# Mutating an antibody Fv against a Campylobacter periplasmic protein

The target is a periplasmic protein from Campylobacter, or possibly one domain of it. Its binding site consists mostly of loops, with a little helix and strand.

Target sequence: MQQRVKNIAYLSEVVVDLATLDVTKGLEVIMLPKGASVLSVKIEVLELKTDTITQTLTLSLQKNGLKFFENAQIAKNANDKKFLTSSVHTTIDFNDVLVLKPSAAIDSGLVKVKAHFYNPSEILAEL

Starting Fv: VH: EVQLVQSGAEVKKPGASVKVSCKASGYTSTSYLIHWVRQAPGQGLEWIGYISAKYGYTTYRRKFQGRVTMTADTSTSTVYMELSSLRSEDTAVYYCARKSKGYGALAYWGQGTLVTVSS VL: DVQVTQSPSSLSASVGDRVTITCRSSQSLSLFYGTNSISWYLHKPGKAPQLLIYEASNRASGVPDRFSGSGSGTDFTLTISSLQPEDFATYYCQQAYNGRYTFGQGTKVEIK

A model of the two together, with the target as the first chain:
């Protein structure tokens, strides 16, 4: 018996300077190809000048509109909470891109956006 | 020490524009945001928006979108708030303010600038 | 669009009285890391506003210990334990969620 399996997983990540974010457009951060199975999406706080900021972050698919994070609070907490993990799982229906958008202008801070996904490639496997 | 020094009082006619300055002096490493807040006679405090004194990016309260323009001159450490199409209800004391420690707390305030709109 | 509403709008009290002012928000101001995002200010005619309390319960630098803040979620309180002559002022609560600030309508405290 043969079946097709997805056997290629990717980690895409990018460091974003929050001061560069356009409030209206946001920033395109990670491209996701058609057929990709998204396993996890994370935001890691690398650096904030204060313990917290009042602005929030939204991370969503540009074309599809699916939000992995909506108005997510970010804080510099040394012992926990420096990772935000989305509970959203999806398969990408058409080539799309993750957009990081602030709720209001931010004047400092660094985050890392991470996505783990299986590529649309498949191989034939024997059982 | 952190100080915010504003420009002097203004008298304007309806339909005109006003530009208020706020010069920041002293050291802070936590935020470059300068907020603008006003108080009309007999009214409470009303937030207008903010600008990054370093990067020039702005956020305006929706009520003021299209009438307010904030700009920054990093060479003089000065920010400006311009309000156009003035009406009598824009008569107020306008303050600039900066955040300190804590979530959204405005600890440092300019002395205020009275803007009077009269015919 | 978070709104904050103060009560009362004004009050009269004598020196030495305990004064309580409340602030209610249209949605929870509890941050996911346990901080409450409300600030309290004192404002006198002809002067700039003065920060009293930040994050619901922390006194700002130089603020006398007769001022205290409490509350969580949607309901917050500023307490002046023993009113002094210099405490005659208008008091405001303020929130800043999503980087968008709103102030309460103010509570005027008058000394009898």
């Amino acid at each position: 018996m043969q079946q097709r399996v997805k056997n290629i997983a990717y980690l895409s990540e990018v460091v974003v300077d929050l001061a560069t974010l356009d409030v209206t457009k946001g920033l395109e951060v990670i491209m996701l190809p058609k057929g990709a199975s998204v396993l996890s999406v994370k935001i890691e706080v690398l650096e904030l000048k204060t313990d917290t900021i009042t602005q929030t972050l939204t991370l969503s698919l540009q074309k599809n509109g699916l939000k992995f994070f909506e108005n997510a609070q970010i804080a510099k907490n040394a012992n926990d909470k420096k990772f935000l993990t989305s509970s959203v799982h999806t398969t990408i229906d058409f080539n799309d891109v993750l957009v990081l958008k602030p709720s209001a202008a931010i004047d400092s801070g660094l985050v890392k956006v991470k996505a783990h996904f299986y590529n649309p490639s498949e191989i034939l496997a024997e059982l | 020490e952190v100080q915010l020094v504003q420009s002097g009082a203004e008298v304007k006619k309806p339909g005109a524009s006003v530009k208020v300055s706020c010069k920041a002096s002293g050291y802070t490493s936590t935020s470059y945001l300068i907020h603008w807040v006003r108080q009309a006679p007999g009214q409470g405090l009303e937030w207008i928006g903010y600008i990054s004194a370093k990067y020039g990016y702005t956020t305006y309260r929706r009520k003021f979108q299209g009438r307010v323009t904030m700009t920054a001159d990093t060479s003089t450490s000065t920010v400006y708030m311009e309000l156009s199409s003035l009406r009598s209800e824009d008569t107020a004391v306008y303050y600039c303010a900066r955040k300190s420690k804590g979530y959204g707390a405005l600890a440092y305030w300019g002395q205020g600038t009275l803007v009077t709109v009269s015919s | 669009d978070v709104q904050v509403t103060q009560s009362p709008s004004s009050l009269s009290a004598s020196v030495g009285d305990r004064v309580t002012i409340t602030c209610r928000s249209s949605q929870s101001l509890s941050l996911f890391y346990g901080t409450n995002s409300i600030s309290w200010y004192l404002h006198k005619p002809g002067k700039a506003p003065q920060l009293l309390i930040y994050e619901a319960s922390n006194r700002a630098s130089g603020v006398p210990d007769r001022f205290s803040g409490s509350g969580s979620g949607t309901d917050f309180t500023l307490t002046i334990s023993s009113l002094q002559p210099e405490d005659f002022a208008t008091y405001y609560c303020q929130q800043a969620y999503n980087g968008r600030y709103t102030f309460g309508q103010g509570t005027k405290v008058e000394i009898k």

All structures and binding effects described here are computed predictions, not laboratory measurements. Binder residues are marked HC (heavy chain) or LC (light chain), and unmarked residues belong to the target. Numbering is sequential along each chain.

## 1. HC Y103Q

HC Y103, in CDR-H3, lies against T52, I53 and T54 and hydrogen-bonds to the T54 backbone. With glutamine, predicted affinity is higher, and this mutant becomes the running best. HC Q103 still touches T52 and I53 and bonds to T50 and the T52 backbone. A flexible amide probably suits this threonine-rich loop better than a bulky ring.

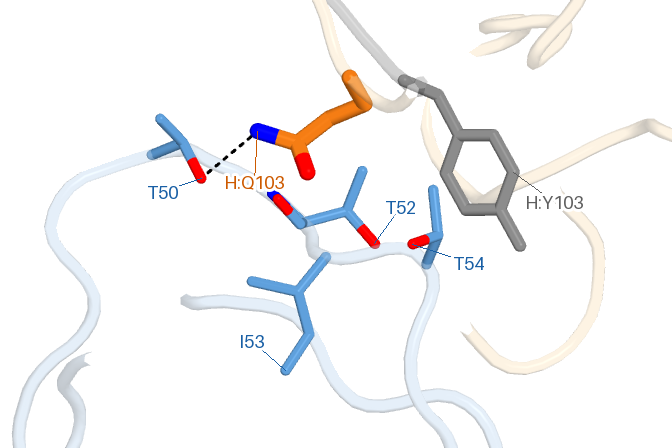
HC Y103Q beside T50, T52, I53 and T54, with the old side chain gray, the new one orange and target residues blue. In every panel, a dashed line is a polar contact in that particular model; the text goes by what most predictions agree on, which may be fewer bonds.

## 2. LC A96R

LC A96, in CDR-L3, rests against T54. Arginine is predicted to be severely damaging. The Fv binds in a different pose, with the arginine bonding to the E28 backbone, which suggests that the original site lacks room for it.

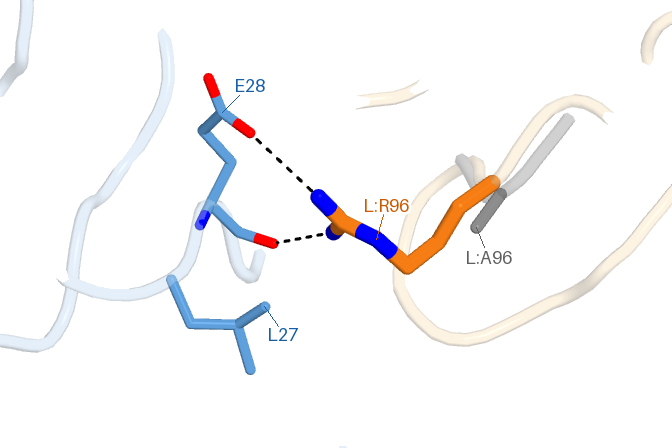
LC A96R near L27 and E28, with the earlier binder overlaid on the mutant's pose.

## 3. HC T59V

In CDR-H2, HC T59 contacts A104 and hydrogen-bonds to the A105 backbone. Valine is expected to reduce affinity sharply. No reliable binding pose emerges. Valine is similar in size but has no hydroxyl, so the missing hydrogen bond is the likely cause.

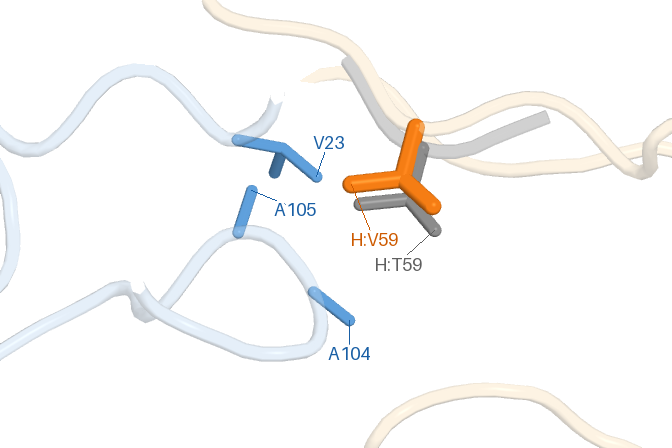
HC T59V overlaid on the earlier pose, near V23, A104 and A105.

## 4. HC Y55I + LC N98S

HC Y55, in CDR-H2, touches A19, while LC N98, in CDR-L3, hydrogen-bonds to T56 and, through its backbone, to T54 and S103. Predicted affinity is much lower for the pair. The Fv cannot be placed with confidence. Serine may be too short to reach T56, but either mutation could be responsible.

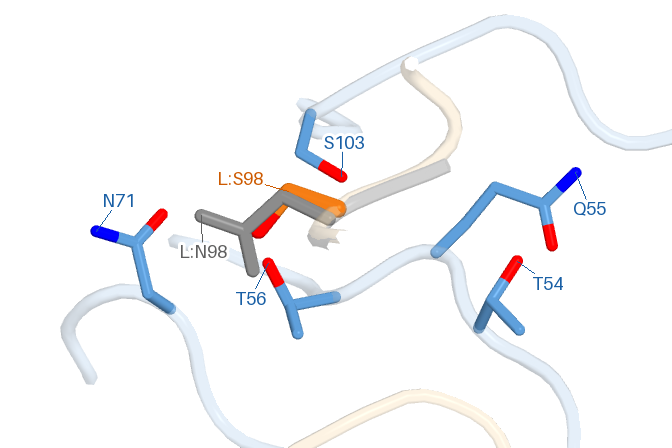
LC N98S overlaid on the earlier pose, near T54, T56 and S103.

## 5. HC Y32R + HC Y57Q

HC Y32, in CDR-H1, leans on D107. HC Y57, in CDR-H2, covers T20, L21 and D22 and bonds to the T20 backbone. Together the mutations are expected to enhance affinity, and both join the running best. The glutamine keeps the T20 bond and L21 contact, while the arginine only grazes D107. Its positive charge may complement that aspartate, but the contacts do not explain the gain, and neither mutation can be credited alone.

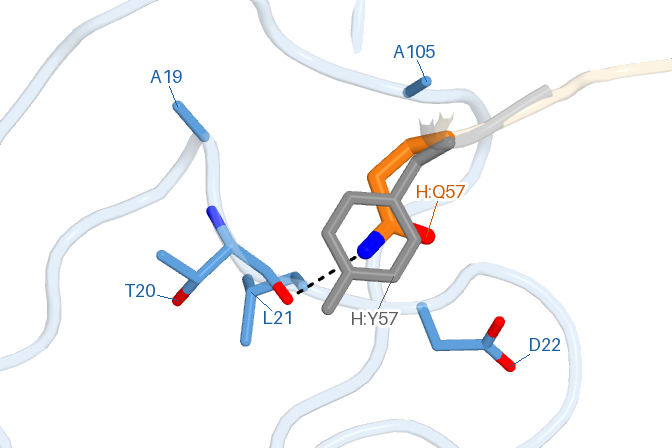
HC Y57Q beside T20, L21 and D22.

## 6. LC S30A

LC S30, in CDR-L1, bonds to Q73 through its backbone. Alanine leaves predicted affinity about the same and is not carried forward. The bond persists, so the serine hydroxyl appears dispensable.

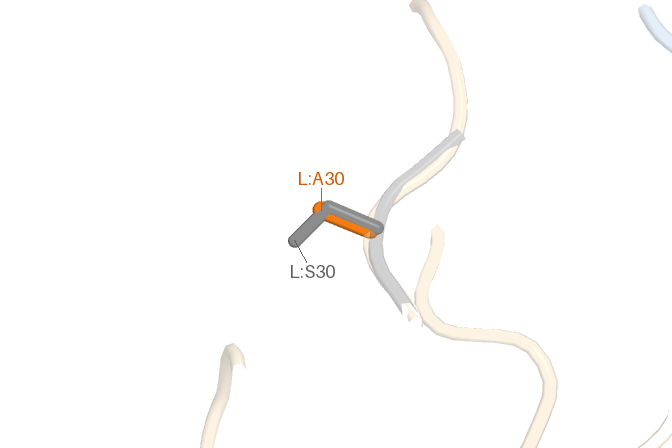
LC S30A, with no target residue near enough to draw.

## 7. HC Q57Y + HC A105G

HC Q57 bonds to the T20 backbone and touches L21, whereas HC A105, in CDR-H3, makes no lasting target contact. This mutant has lower predicted affinity. The restored tyrosine regains its packing against T20 and D22, but HC Q103 loses T50, T52 and I53. Glycine may loosen CDR-H3, although the two effects cannot be separated.

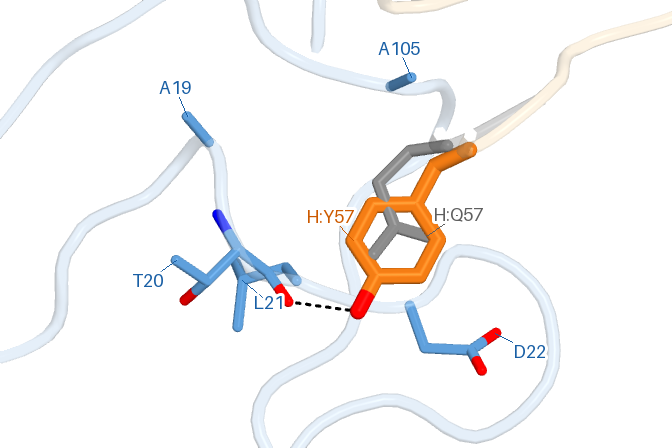
HC Q57Y beside T20, L21 and D22.

## 8. HC Q57R + HC Q103R

HC Q57 engages T20 and L21, and HC Q103 engages T50, T52 and I53. Replacing both with arginine is predicted to be highly damaging. The pose shifts, neither arginine finds a steady partner, and HC S31 loses its bond to D107. One or both sites probably cannot accommodate a longer, charged side chain.

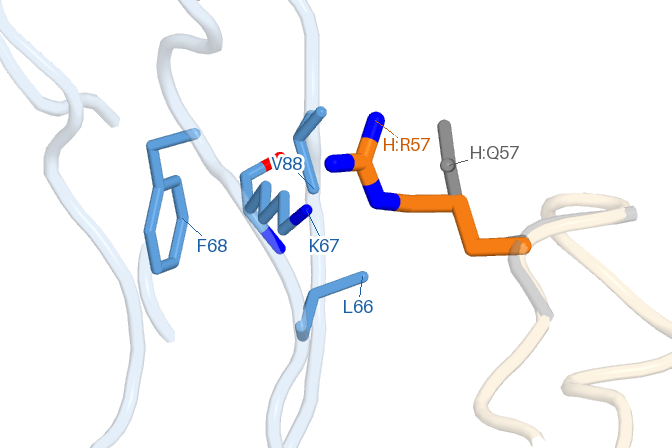
HC Q57R near L66, K67, F68 and V88, with the earlier binder overlaid on the mutant's pose.

## 9. HC L33H + LC N98L

HC L33, in CDR-H1, sits against D107, and the LC N98 side chain bonds to T56. Predicted affinity is far lower with these mutations. Histidine adds contact with I106 and a bond to the D107 backbone. Leucine keeps the backbone bonds to T54 and S103 but cannot bond to T56. That loss may matter, although the histidine could also be at fault.

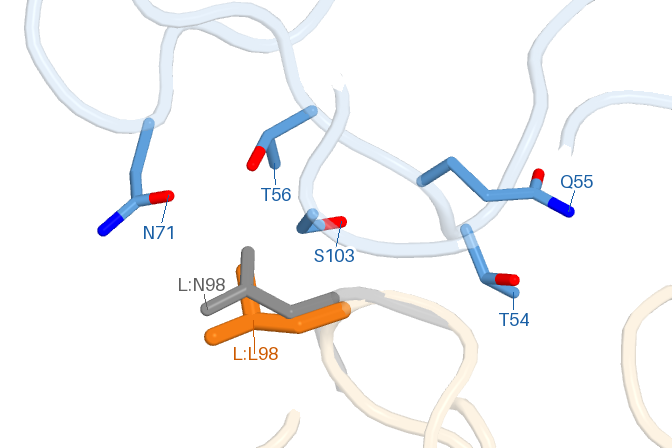
LC N98L among T54, T56, N71 and S103.

## 10. HC Q57D

Aspartate replaces the glutamine that bonds to the T20 backbone and touches L21. It is expected to reduce affinity greatly. HC D57 only brushes this patch, and the bond disappears, probably because aspartate is shorter and cannot donate a hydrogen bond.

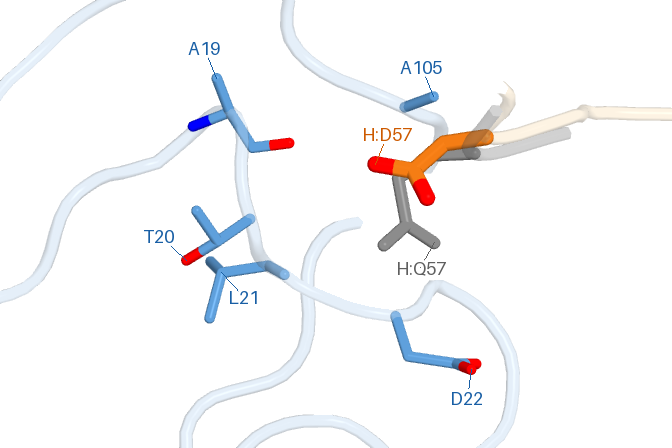
HC Q57D near A19, T20, L21 and A105.

## 11. HC Y50M

HC Y50, in CDR-H2, lies over A104 and A105 and bonds to Q55 and the A105 backbone. Methionine is predicted to be tolerated, with no clear gain, so the running best stands. It keeps both alanine contacts without either bond, suggesting that packing matters more here than the hydroxyl.

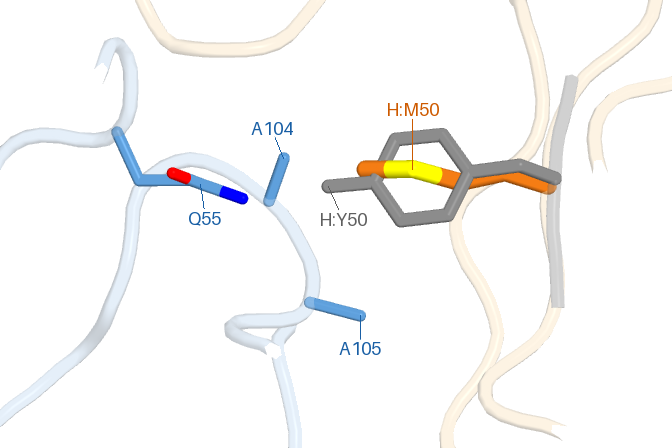
HC Y50M beside Q55, A104 and A105.

## 12. HC G104T

HC G104, in CDR-H3, makes only glancing contact with T54. Predicted affinity is lower with threonine. The new side chain presses against T54, but neighbouring HC Q103 loses T50, T52 and I53. Glycine may permit the loop shape that positions the glutamine.

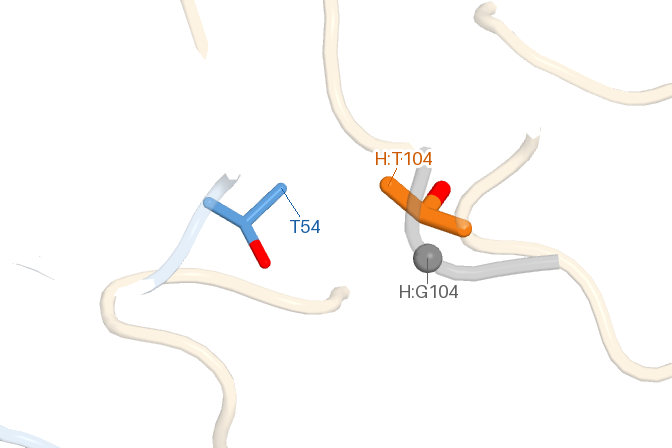
HC G104T next to T54.

## 13. HC Y50I + LC R100T

HC Y50 engages Q55, A104 and A105, while LC R100, in CDR-L3, bonds to the S103 backbone. The combination is predicted to be very damaging. Isoleucine retains only A105, threonine scarcely reaches S103, and HC Q103 loses its contacts. New bonds elsewhere, to D51, T52 and T54, apparently do not compensate. Each mutation's share is unknown.

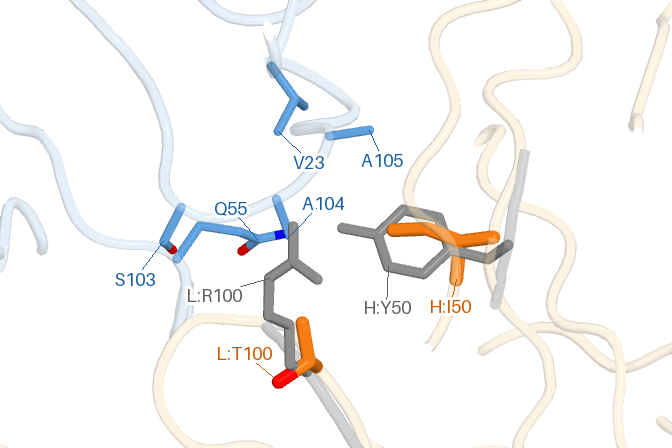
HC Y50I + LC R100T near Q55, S103, A104 and A105.

## 14. HC T59W

Tryptophan replaces the threonine that touches A104 and bonds to the A105 backbone. Much lower predicted affinity follows. The ring contacts V23 instead, and a new salt bridge between HC K99 and D107 does not offset the losses. As with valine, the missing hydroxyl is a likely cause, here perhaps compounded by bulk.

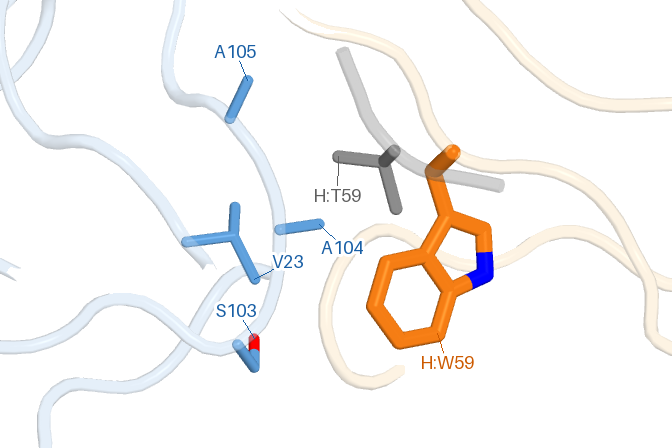
HC T59W near V23, A104 and A105.

## 15. HC T30K + LC F32N

HC T30, in CDR-H1, skims D107. LC F32, in CDR-L1, spans Q73, I74 and A75. Predicted affinity is essentially unchanged, and neither mutation is kept. The lysine's backbone bonds to K49, while the asparagine retains the A75 contact and a backbone bond to Q73. Both positions may be permissive, or their effects may cancel.

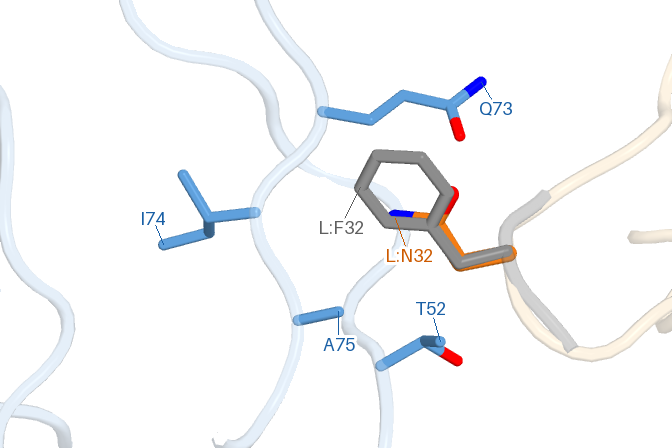
LC F32N beside Q73, I74 and A75.

## The overall best design

Mutant 5 is the overall best. It carries HC Y32R + HC Y57Q + HC Y103Q and has higher predicted affinity than the starting Fv.

Final sequence: VH: EVQLVQSGAEVKKPGASVKVSCKASGYTSTSRLIHWVRQAPGQGLEWIGYISAKYGQTTYRRKFQGRVTMTADTSTSTVYMELSSLRSEDTAVYYCARKSKGQGALAYWGQGTLVTVSS VL: DVQVTQSPSSLSASVGDRVTITCRSSQSLSLFYGTNSISWYLHKPGKAPQLLIYEASNRASGVPDRFSGSGSGTDFTLTISSLQPEDFATYYCQQAYNGRYTFGQGTKVEIK

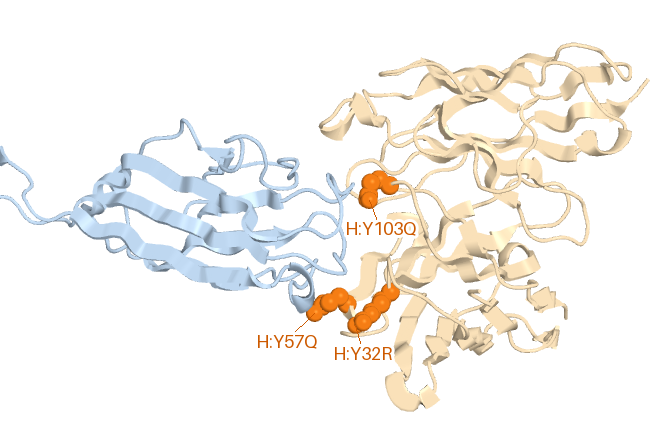
The final complex, with the target pale blue, the binder pale orange and the mutated side chains as orange spheres.

## What this target wants

The predictions favor neutral polar side chains that reach the target's backbone and threonines: glutamine at HC 103 for T50, threonine at HC 59 for the A105 backbone, and a hydrogen-bond donor such as glutamine at HC 57 for the T20 backbone, advantageous in combination with HC R32. HC 50 appears to need a side chain that covers both A104 and A105, such as tyrosine or methionine.

CDR-L3 holds T54, T56 and S103 through LC N98, LC G99 and LC R100. The predictions favor keeping these, although LC N98 and LC R100 are changed only in double mutants and LC G99 is untested.

They disfavor valine or tryptophan at HC 59, aspartate at HC 57, arginine at LC 96, paired arginines at HC 57 and HC 103, and CDR-H3 changes that pull HC Q103 off its loop. Extra contacts alone do not ensure higher predicted affinity.